# Replacements in a nanobody against an Asp23 family protein

The target is a cell envelope-related Asp23 family protein from Pseudonocardiales, or possibly one domain of it.

Target sequence: MGAADRDPADGADPTEFAEVVARAVTEHPAVARLDGGPHGVIATHLPGRRVVGVRALERGEPVEVGVVLRWGHSLPRVADELRERVRAVAGHVPVDVTITGVTAPTEETDGSGHPS

Starting nanobody, numbered sequentially along the chain: DVQLVESGGGLVNPGGSLRLSCAASGRTLSRYSTGWFRQAPGKEREFVVAITPNDIILDAVSLEGRFTISRDNAKNTVYLQINSLRPEDTAVYYCASGGPSPLPGLVDEKYYDYWGQGTLVTVSS

Here is the predicted structure of the unmutated complex.
């Protein structure tokens, strides 16, 4: 526990604005996962990679995020909380939250290999 | 002793879908980044998609969002869903587990410590 301040390996640290936004979104307990939406269009194109589920080109410009939420949460409340989290790193900009799905109560750890 | 075992490869028709699995032992994948790479015949191995412990997902621009990664923490397994398969997707697919790195490093195979032996996907032409 105390020695776990040095977990066996750290997660990758964000270096770009869109990646910082992605981390802020995934830290919300109601978010099951980021999602690029229909045809993967919610994404940020960086050199050599895309950040899936976040469209965030520059600070000061509108941000879009796509998420699948865990079952049992008020969608309007979570969307507001996600906008607040994104604005904490992006500034006072329009933030569009697209909820592409909600997990079912029985989807957690059911062995189907679907997301946690 | 860390082992990664890919499975789920096979022969598929163009336009089809396939799900690959990467089961891990000796390492808890929820604590590490996991990536998928592929190597087509005669080509260099290339990045496909990766997921971080905090569920940030990066994918290759050229694959047009057709490749989706997910992780099942209870099974210590990472999946690659491949949709709208094309003949050019024919390759050996490798999963890899990496240590700490900046997010841009996840596209570079040198930041991955452990590799599976790969599973072959063949898309008929």
């Amino acid at each position: 526990m105390g020695a776990a301040d040095r977990d066996p390996a750290d997660g990758a640290d964000p270096t770009e604005f869109a990646e910082v936004v992605a981390r802020a979104v995934t830290e919300h307990p109601a978010v099951a996962r980021l999602d690029g939406g229909p045809h993967g269009v919610i994404a940020t194109h960086l050199p050599g990679r895309r950040v899936v589920g976040v469209r965030a080109l520059e600070r000061g410009e509108p941000v879009e995020v796509g998420v699948v939420l865990r079952w049992g949460h008020s969608l309007p409340r979570v969307a507001d909380e996600l906008r607040e989290r994104v604005r904490a790193v992006a500034g006072h900009v329009p933030v569009d939250v697209t909820i592409t799905g909600v997990t079912a109560p029985t989807e957690e750890t059911d062995g189907s290999g679907h997301p946690s | 002793d860390v082992q990664l075992v890919e499975s789920g490869g096979g022969l598929v028709n163009p336009g089809g879908s396939l799900r690959l699995s990467c089961a891990a032992s000796g390492r808890t994948l929820s604590r590490y980044s996991t990536g998928w790479f592929r190597q087509a015949p005669g080509k260099e191995r290339e990045f496909v998609v990766a997921i971080t412990p905090n569920d940030i997902i990066l994918d290759a621009v050229s694959l047009e969002g057709r490749f989706t990664i997910s992780r099942d923490n209870a099974k210590n397994t990472v999946y690659l869903q491949i949709n709208s398969l094309r003949p050019e997707d024919t390759a050996v697919y490798y999963c890899a587990s990496g240590g700490p790195s900046p997010l841009p490093g996840l596209v570079d195979e040198k930041y991955y410590d452990y590799w599976g032996q790969g599973t072959l996907v063949t898309v008929s032409s």

All structures and binding outcomes here come from computation, not measurement.

1. Can changing the binder's glycine 105 to aspartate be regarded as beneficial? This CDR3 glycine has no steady contact with the target. No, it is predicted to be detrimental. The aspartate finds no partner either, the binder shifts, and its Leu103 leaves target Pro14. The loop may need glycine's flexibility.

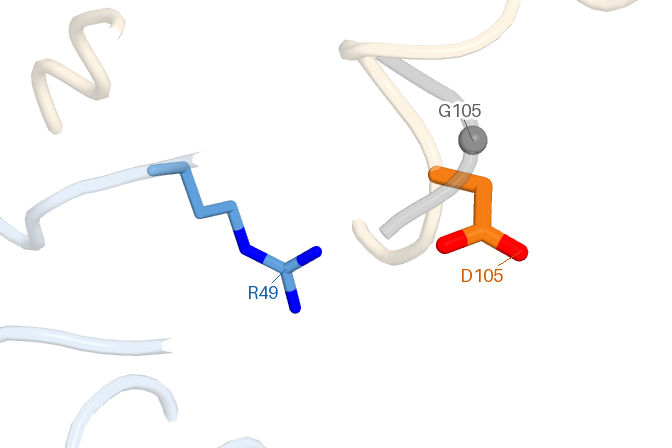
Glycine 105 to aspartate near target Arg49, with old side chains gray, new ones orange and target residues blue in all close-ups. The close-ups each come from a single predicted structure, whose polar contacts are dashed; the description keeps to bonds found in a majority of the models.

2. Would arginine 31 to proline, aspartate 59 to glutamate and proline 104 to leucine make the binder better? Arg31 in CDR1 has no lasting contact, while Pro104 in CDR3 rests on target Thr15 and Arg49. Asp59 in CDR2 lies against target Val52 and holds Arg50 by both a backbone hydrogen bond and a salt bridge. Probably not; the prediction looks worse. No reliable binding position emerges. Glutamate's extra length may spoil the fit with Arg50, but any of the three replacements could be responsible.

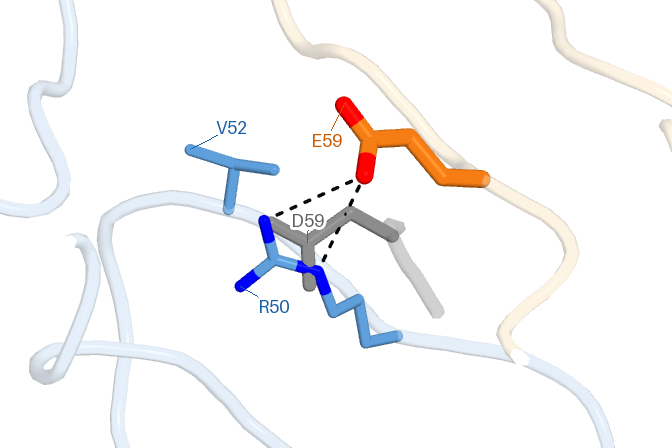
Aspartate 59 to glutamate, with target Arg50 and Val52.

3. Imagine a variant with leucine 58 to isoleucine, proline 100 to arginine and glycine 105 to leucine. How would it compare? Leu58 in CDR2 touches target Arg49 and Val51, and the two CDR3 residues touch nothing consistently. Its predicted affinity is lower than that of the incumbent, still the starting design. Ile58 adds target Arg50, Arg100 stays free and Leu105 grazes Arg49. As the binder shifts, CDR2 gains target Glu19 and Thr26, but CDR3 loses its hold on Pro14 and Glu19, and Pro104 leaves Arg49. Those losses may outweigh the gains.

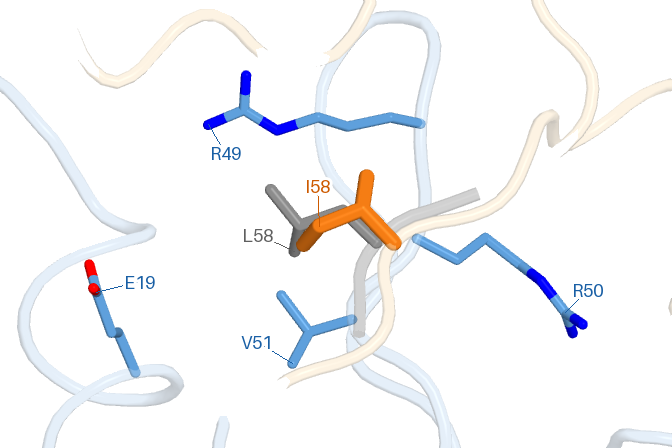
Leucine 58 to isoleucine, with target Glu19, Arg49, Arg50 and Val51.

4. What is the effect of aspartate 55 to phenylalanine, isoleucine 57 to leucine and glycine 99 to proline? In CDR2, Asp55 skims target Thr26, Ala32 and Leu34, while Ile57 rests against Val52 and pairs with its backbone. Gly99 in CDR3 has no stable contact. Predicted affinity decreases. Phe55 reaches target Arg33, Leu57 keeps both Val52 interactions, and Pro99 touches nothing steadily. However, binder Asn54 loses its hydrogen bond to target Thr26, and Leu103 leaves Pro14. Added bulk or stiffness may unsettle the loops.

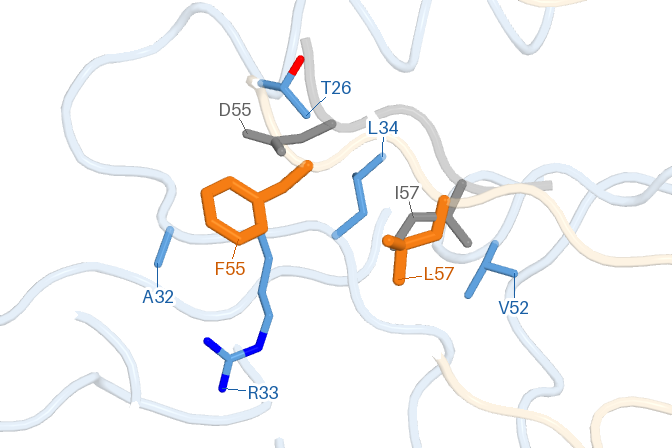
Isoleucine 57 to leucine and aspartate 55 to phenylalanine, with target Thr26, Ala32, Arg33, Leu34 and Val52.

5. With leucine 58 to threonine, serine 101 to alanine and proline 104 to arginine, does the binder hold on as well as before? Leu58 contacts target Arg49 and Val51, Ser101 in CDR3 brushes Ala12 and Asp13, and Pro104 meets Thr15 and Arg49. Yes, and it is predicted to hold even better, so this variant becomes the incumbent. Thr58 hydrogen-bonds to the backbone of target Arg50. Ala101 has no steady contact, Arg104 only grazes Arg49, and the shifted binder gives up Pro14. The new bond is a plausible reason, although no variant isolates it.

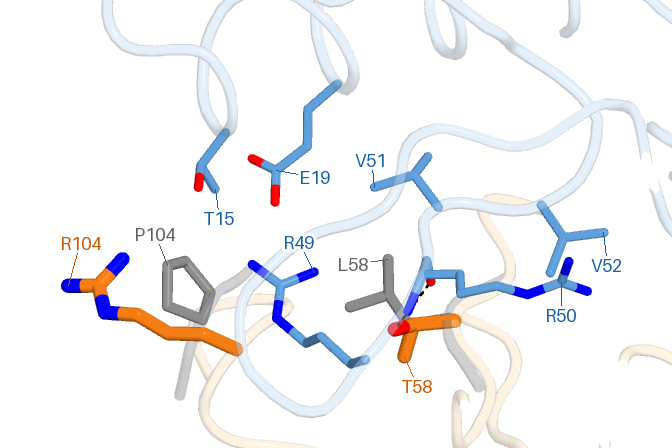
Proline 104 to arginine and leucine 58 to threonine, with target Thr15, Glu19 and Arg49 through Val52.

6. Does isoleucine 56 to proline give the target a stronger partner? This CDR2 isoleucine sits against Ala22 and Arg23 on a target helix. No, a much weaker one is predicted, with no dependable placement. Proline offers less reach and constrains the backbone, probably disturbing the neighbouring residues that pair with the target's strand.

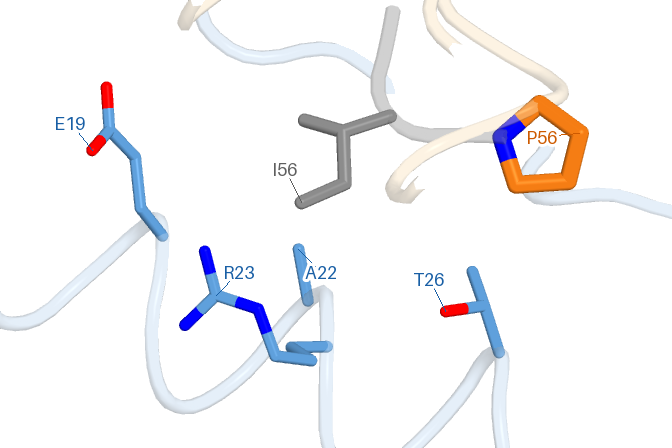
Isoleucine 56 to proline, overlaid on the earlier design's pose, with target Glu19, Ala22, Arg23 and Thr26.

7. Can aspartate 55 to alanine, threonine 58 to proline and aspartate 59 to threonine be considered beneficial together? Asp55 lightly touches target Thr26, Ala32 and Leu34, while Thr58 and Asp59 both bond to Arg50. No, they are predicted to be highly detrimental. The complex has no well-defined arrangement. Removing both the hydroxyl and the charge that engage Arg50 is a likely cause, though the individual effects cannot be separated.

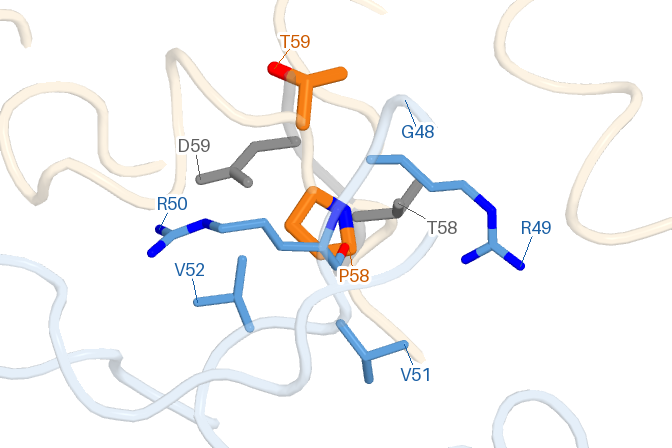
Aspartate 59 to threonine and threonine 58 to proline, overlaid on the earlier pose, with target Gly48 through Val52.

8. Would aspartate 55 to glycine improve the binder? The aspartate makes only glancing contact with target Thr26, Ala32 and Leu34. Probably, yes; the prediction looks far better, and this is the new incumbent. Gly55 forms a backbone-to-backbone hydrogen bond with target Leu34. The binder resettles, with Ile56 gaining Thr26 and Leu34 and framework Val61 gaining His45, although Asn54 loses its bond to Thr26. Having no side chain probably lets the loop turn and approach more closely.

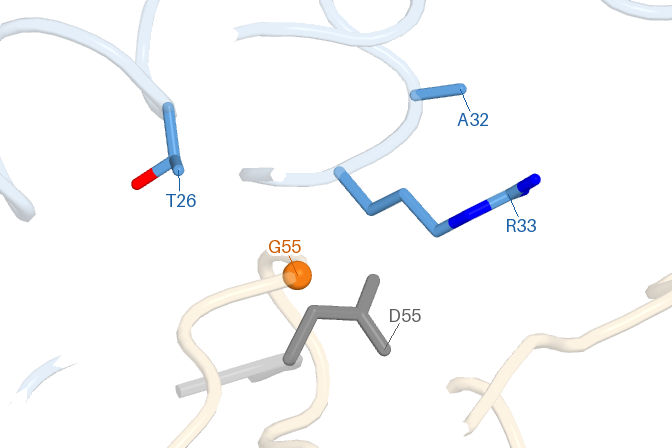
Aspartate 55 to glycine, with target Thr26, Ala32 and Arg33.

9. Suppose a variant differs from the incumbent only by aspartate 59 to serine. How would its affinity compare? Asp59 still grips target Arg50 and touches Val52. Predicted affinity is far lower, and the binder finds no convincing position. Serine can hydrogen-bond, but it is shorter and uncharged, which suggests that the salt bridge matters.

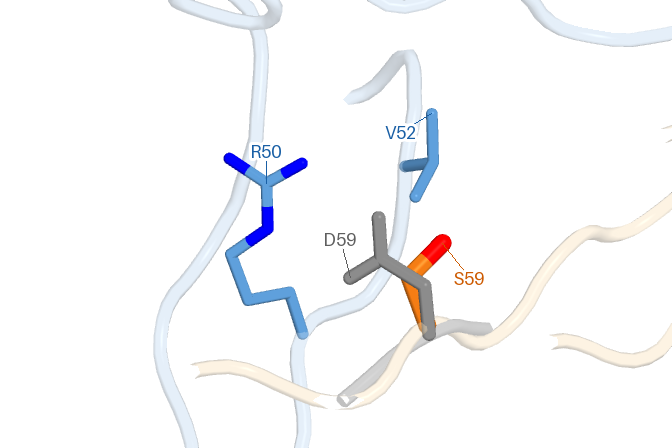
Aspartate 59 to serine, overlaid on the earlier pose, with target Arg50 and Val52.

10. How do asparagine 54 to glycine, aspartate 59 to phenylalanine and leucine 103 to tryptophan affect affinity? Asn54 in CDR2 now just brushes target Thr26 and Ala32, Asp59 pairs with Arg50, and Leu103 leans on Glu19. Predicted affinity decreases sharply, and no trustworthy complex results. Losing Asp59 could be enough to explain this, so we learn little about the other two replacements.

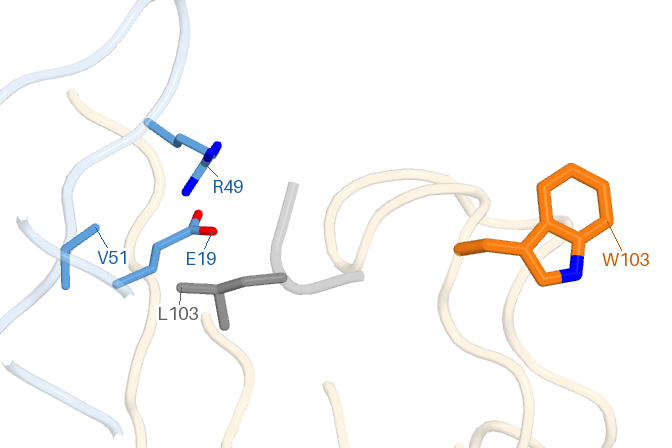
Leucine 103 to tryptophan, overlaid on the earlier pose, with target Glu19, Arg49 and Val51.

11. Does the isoleucine 51 to leucine variant hold the target as well as the incumbent? Ile51 in CDR2 lies against target Arg33. No, it is predicted to hold less well. Leu51 loses that contact and the binder moves. Asn54 regains its bond to target Thr26, but Gly55 loses its bond to Leu34, and Ile56 leaves both residues. Isoleucine branches closer to the backbone than leucine, and that shape may support the loop's close approach.

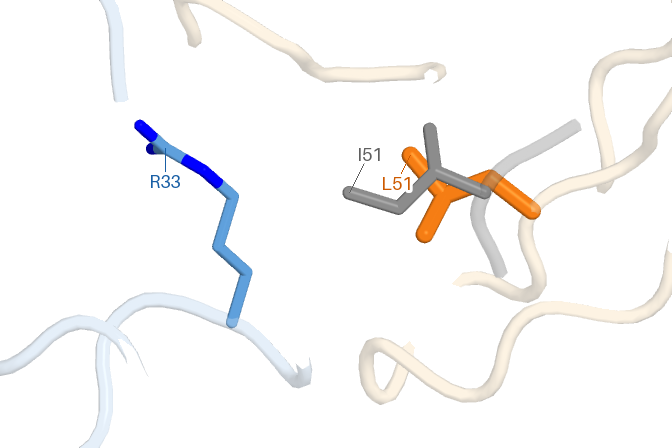
Isoleucine 51 to leucine, with target Arg33.

12. Might threonine 58 to glutamate give the target a stronger partner? Thr58 hydrogen-bonds to the backbone of target Arg50. No, the predicted partner is much weaker. In a shifted pose, Glu58 forms a salt bridge with target Arg49, but it also sits near the negative Glu19, and threonine's bond is gone. Repulsion and the lost bond probably cost more than the bridge returns.

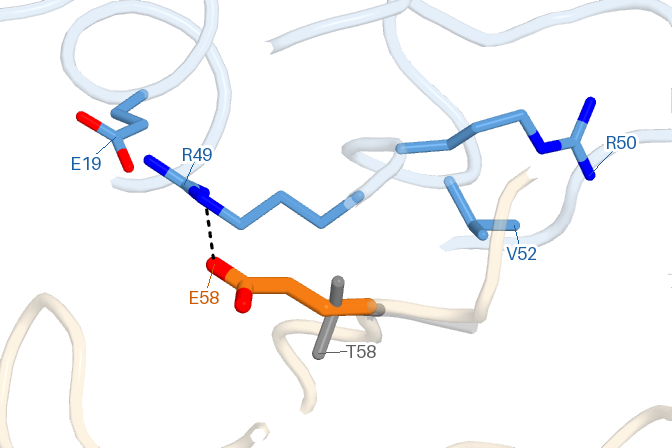
Threonine 58 to glutamate, with target Glu19, Arg49, Arg50 and Val52.

13. Is aspartate 59 to glutamine beneficial for engaging the target? Recall that the aspartate meets target Arg50 through both backbone and side chain. No, it is predicted to be severely detrimental, leaving the binder's placement uncertain. Glutamine is longer and neutral, so it probably matches neither the spacing nor the charge of this site.

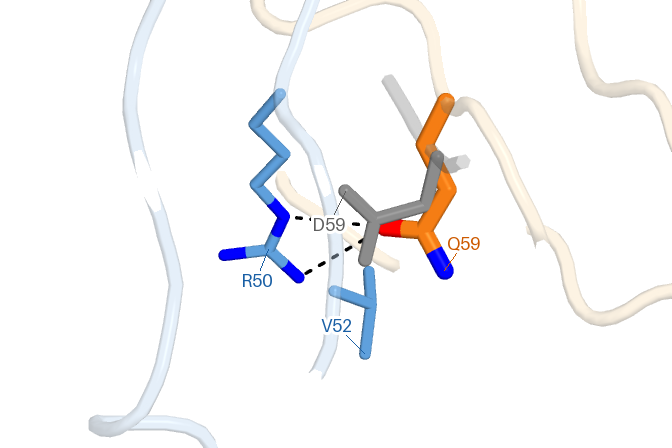
Aspartate 59 to glutamine, with target Arg50 and Val52.

14. Would aspartate 59 to asparagine make the binder better? Asparagine has nearly the same shape as the residue that meets target Arg50 and Val52. Probably not; the prediction looks far worse. Again no credible binding position appears. With size preserved, this is the clearest sign that the negative charge itself is needed.

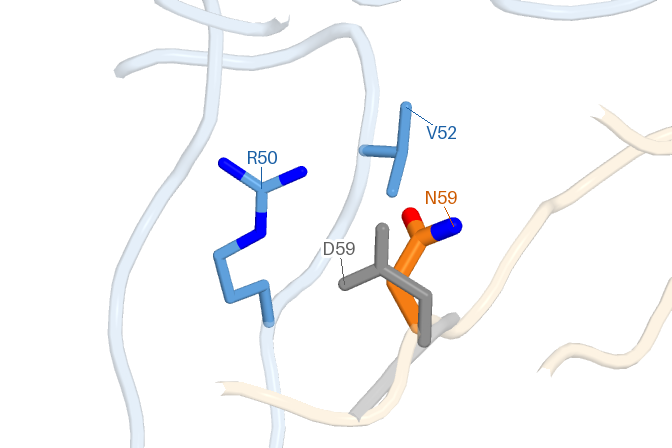
Aspartate 59 to asparagine, overlaid on the earlier pose, with target Arg50 and Val52.

15. Picture the incumbent with only isoleucine 56 to methionine. How would it compare? Ile56 now touches target Ala22, Arg23, Thr26 and Leu34. Predicted affinity is higher, and the replacement is carried forward. Met56 keeps the three helix contacts but not Leu34. Binder Val61 leaves target His45, while Leu103 gains a backbone hydrogen bond to Glu19. Flexible methionine may fit the helix more comfortably, though the contacts alone do not fully explain the gain.

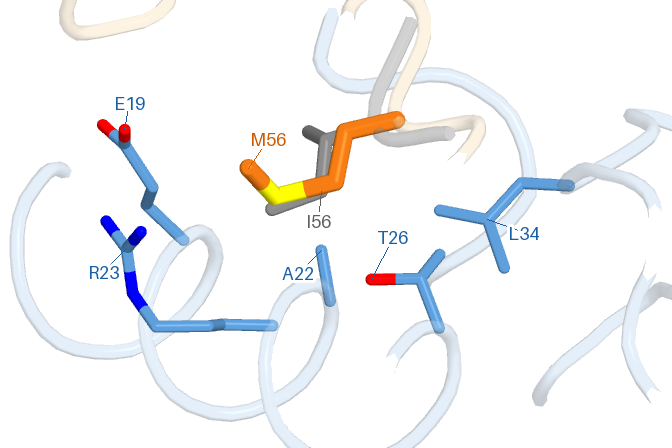
Isoleucine 56 to methionine, with target Glu19, Ala22, Arg23, Thr26 and Leu34.

16. What does leucine 103 to alanine do to affinity? Leu103 nestles against target Glu19 and Val51, with its backbone bonded to Glu19. Predicted affinity decreases greatly. Ala103 still touches Glu19 but loses Val51 and the hydrogen bond. New contacts from binder Asn54 to target Thr26 and from Val61 to His45 do not compensate. Leucine's bulk probably lets it span the target's helix and strand.

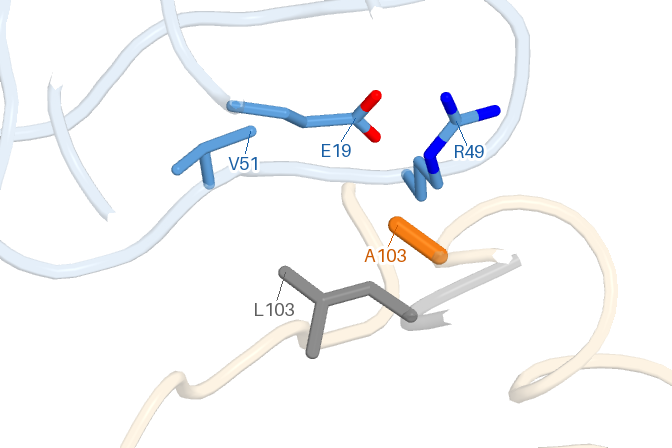
Leucine 103 to alanine, with target Glu19, Arg49 and Val51.

The best design overall is variant 15, which carries Gly55, Met56, Thr58, Ala101 and Arg104. It is predicted to bind far better than the start, with a confidently modelled interface.

Final sequence: DVQLVESGGGLVNPGGSLRLSCAASGRTLSRYSTGWFRQAPGKEREFVVAITPNGMITDAVSLEGRFTISRDNAKNTVYLQINSLRPEDTAVYYCASGGPAPLRGLVDEKYYDYWGQGTLVTVSS

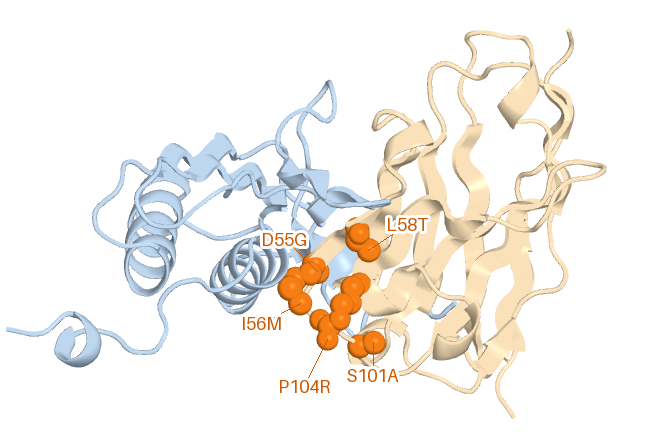
The final complex, with the target pale blue, the binder pale orange and the side chains that differ from the start as orange spheres.

What, then, does this target want? The predictions favor a CDR2 that pairs with the target's strand from Arg49 to Val52. Binder Ile57 bonds to the backbone of Val52, Thr58 offers a small polar side chain to the backbone of Arg50, and Asp59 supplies a short, negative partner for Arg50 itself. They also favor glycine at binder position 55 beside target Leu34, isoleucine at 51 against Arg33, flexible nonpolar methionine at 56 along the helix, and leucine at 103 between Glu19 and Val51. Binder framework residues add contacts around target Arg33, Arg49, Glu107 and Thr109, but no replacement tests them.

The predictions argue against neutralizing Asp59, putting proline at 56, bringing a negative charge near target Glu19 from position 58, swapping Ile51 for leucine, shrinking Leu103 or replacing Gly105 with aspartate.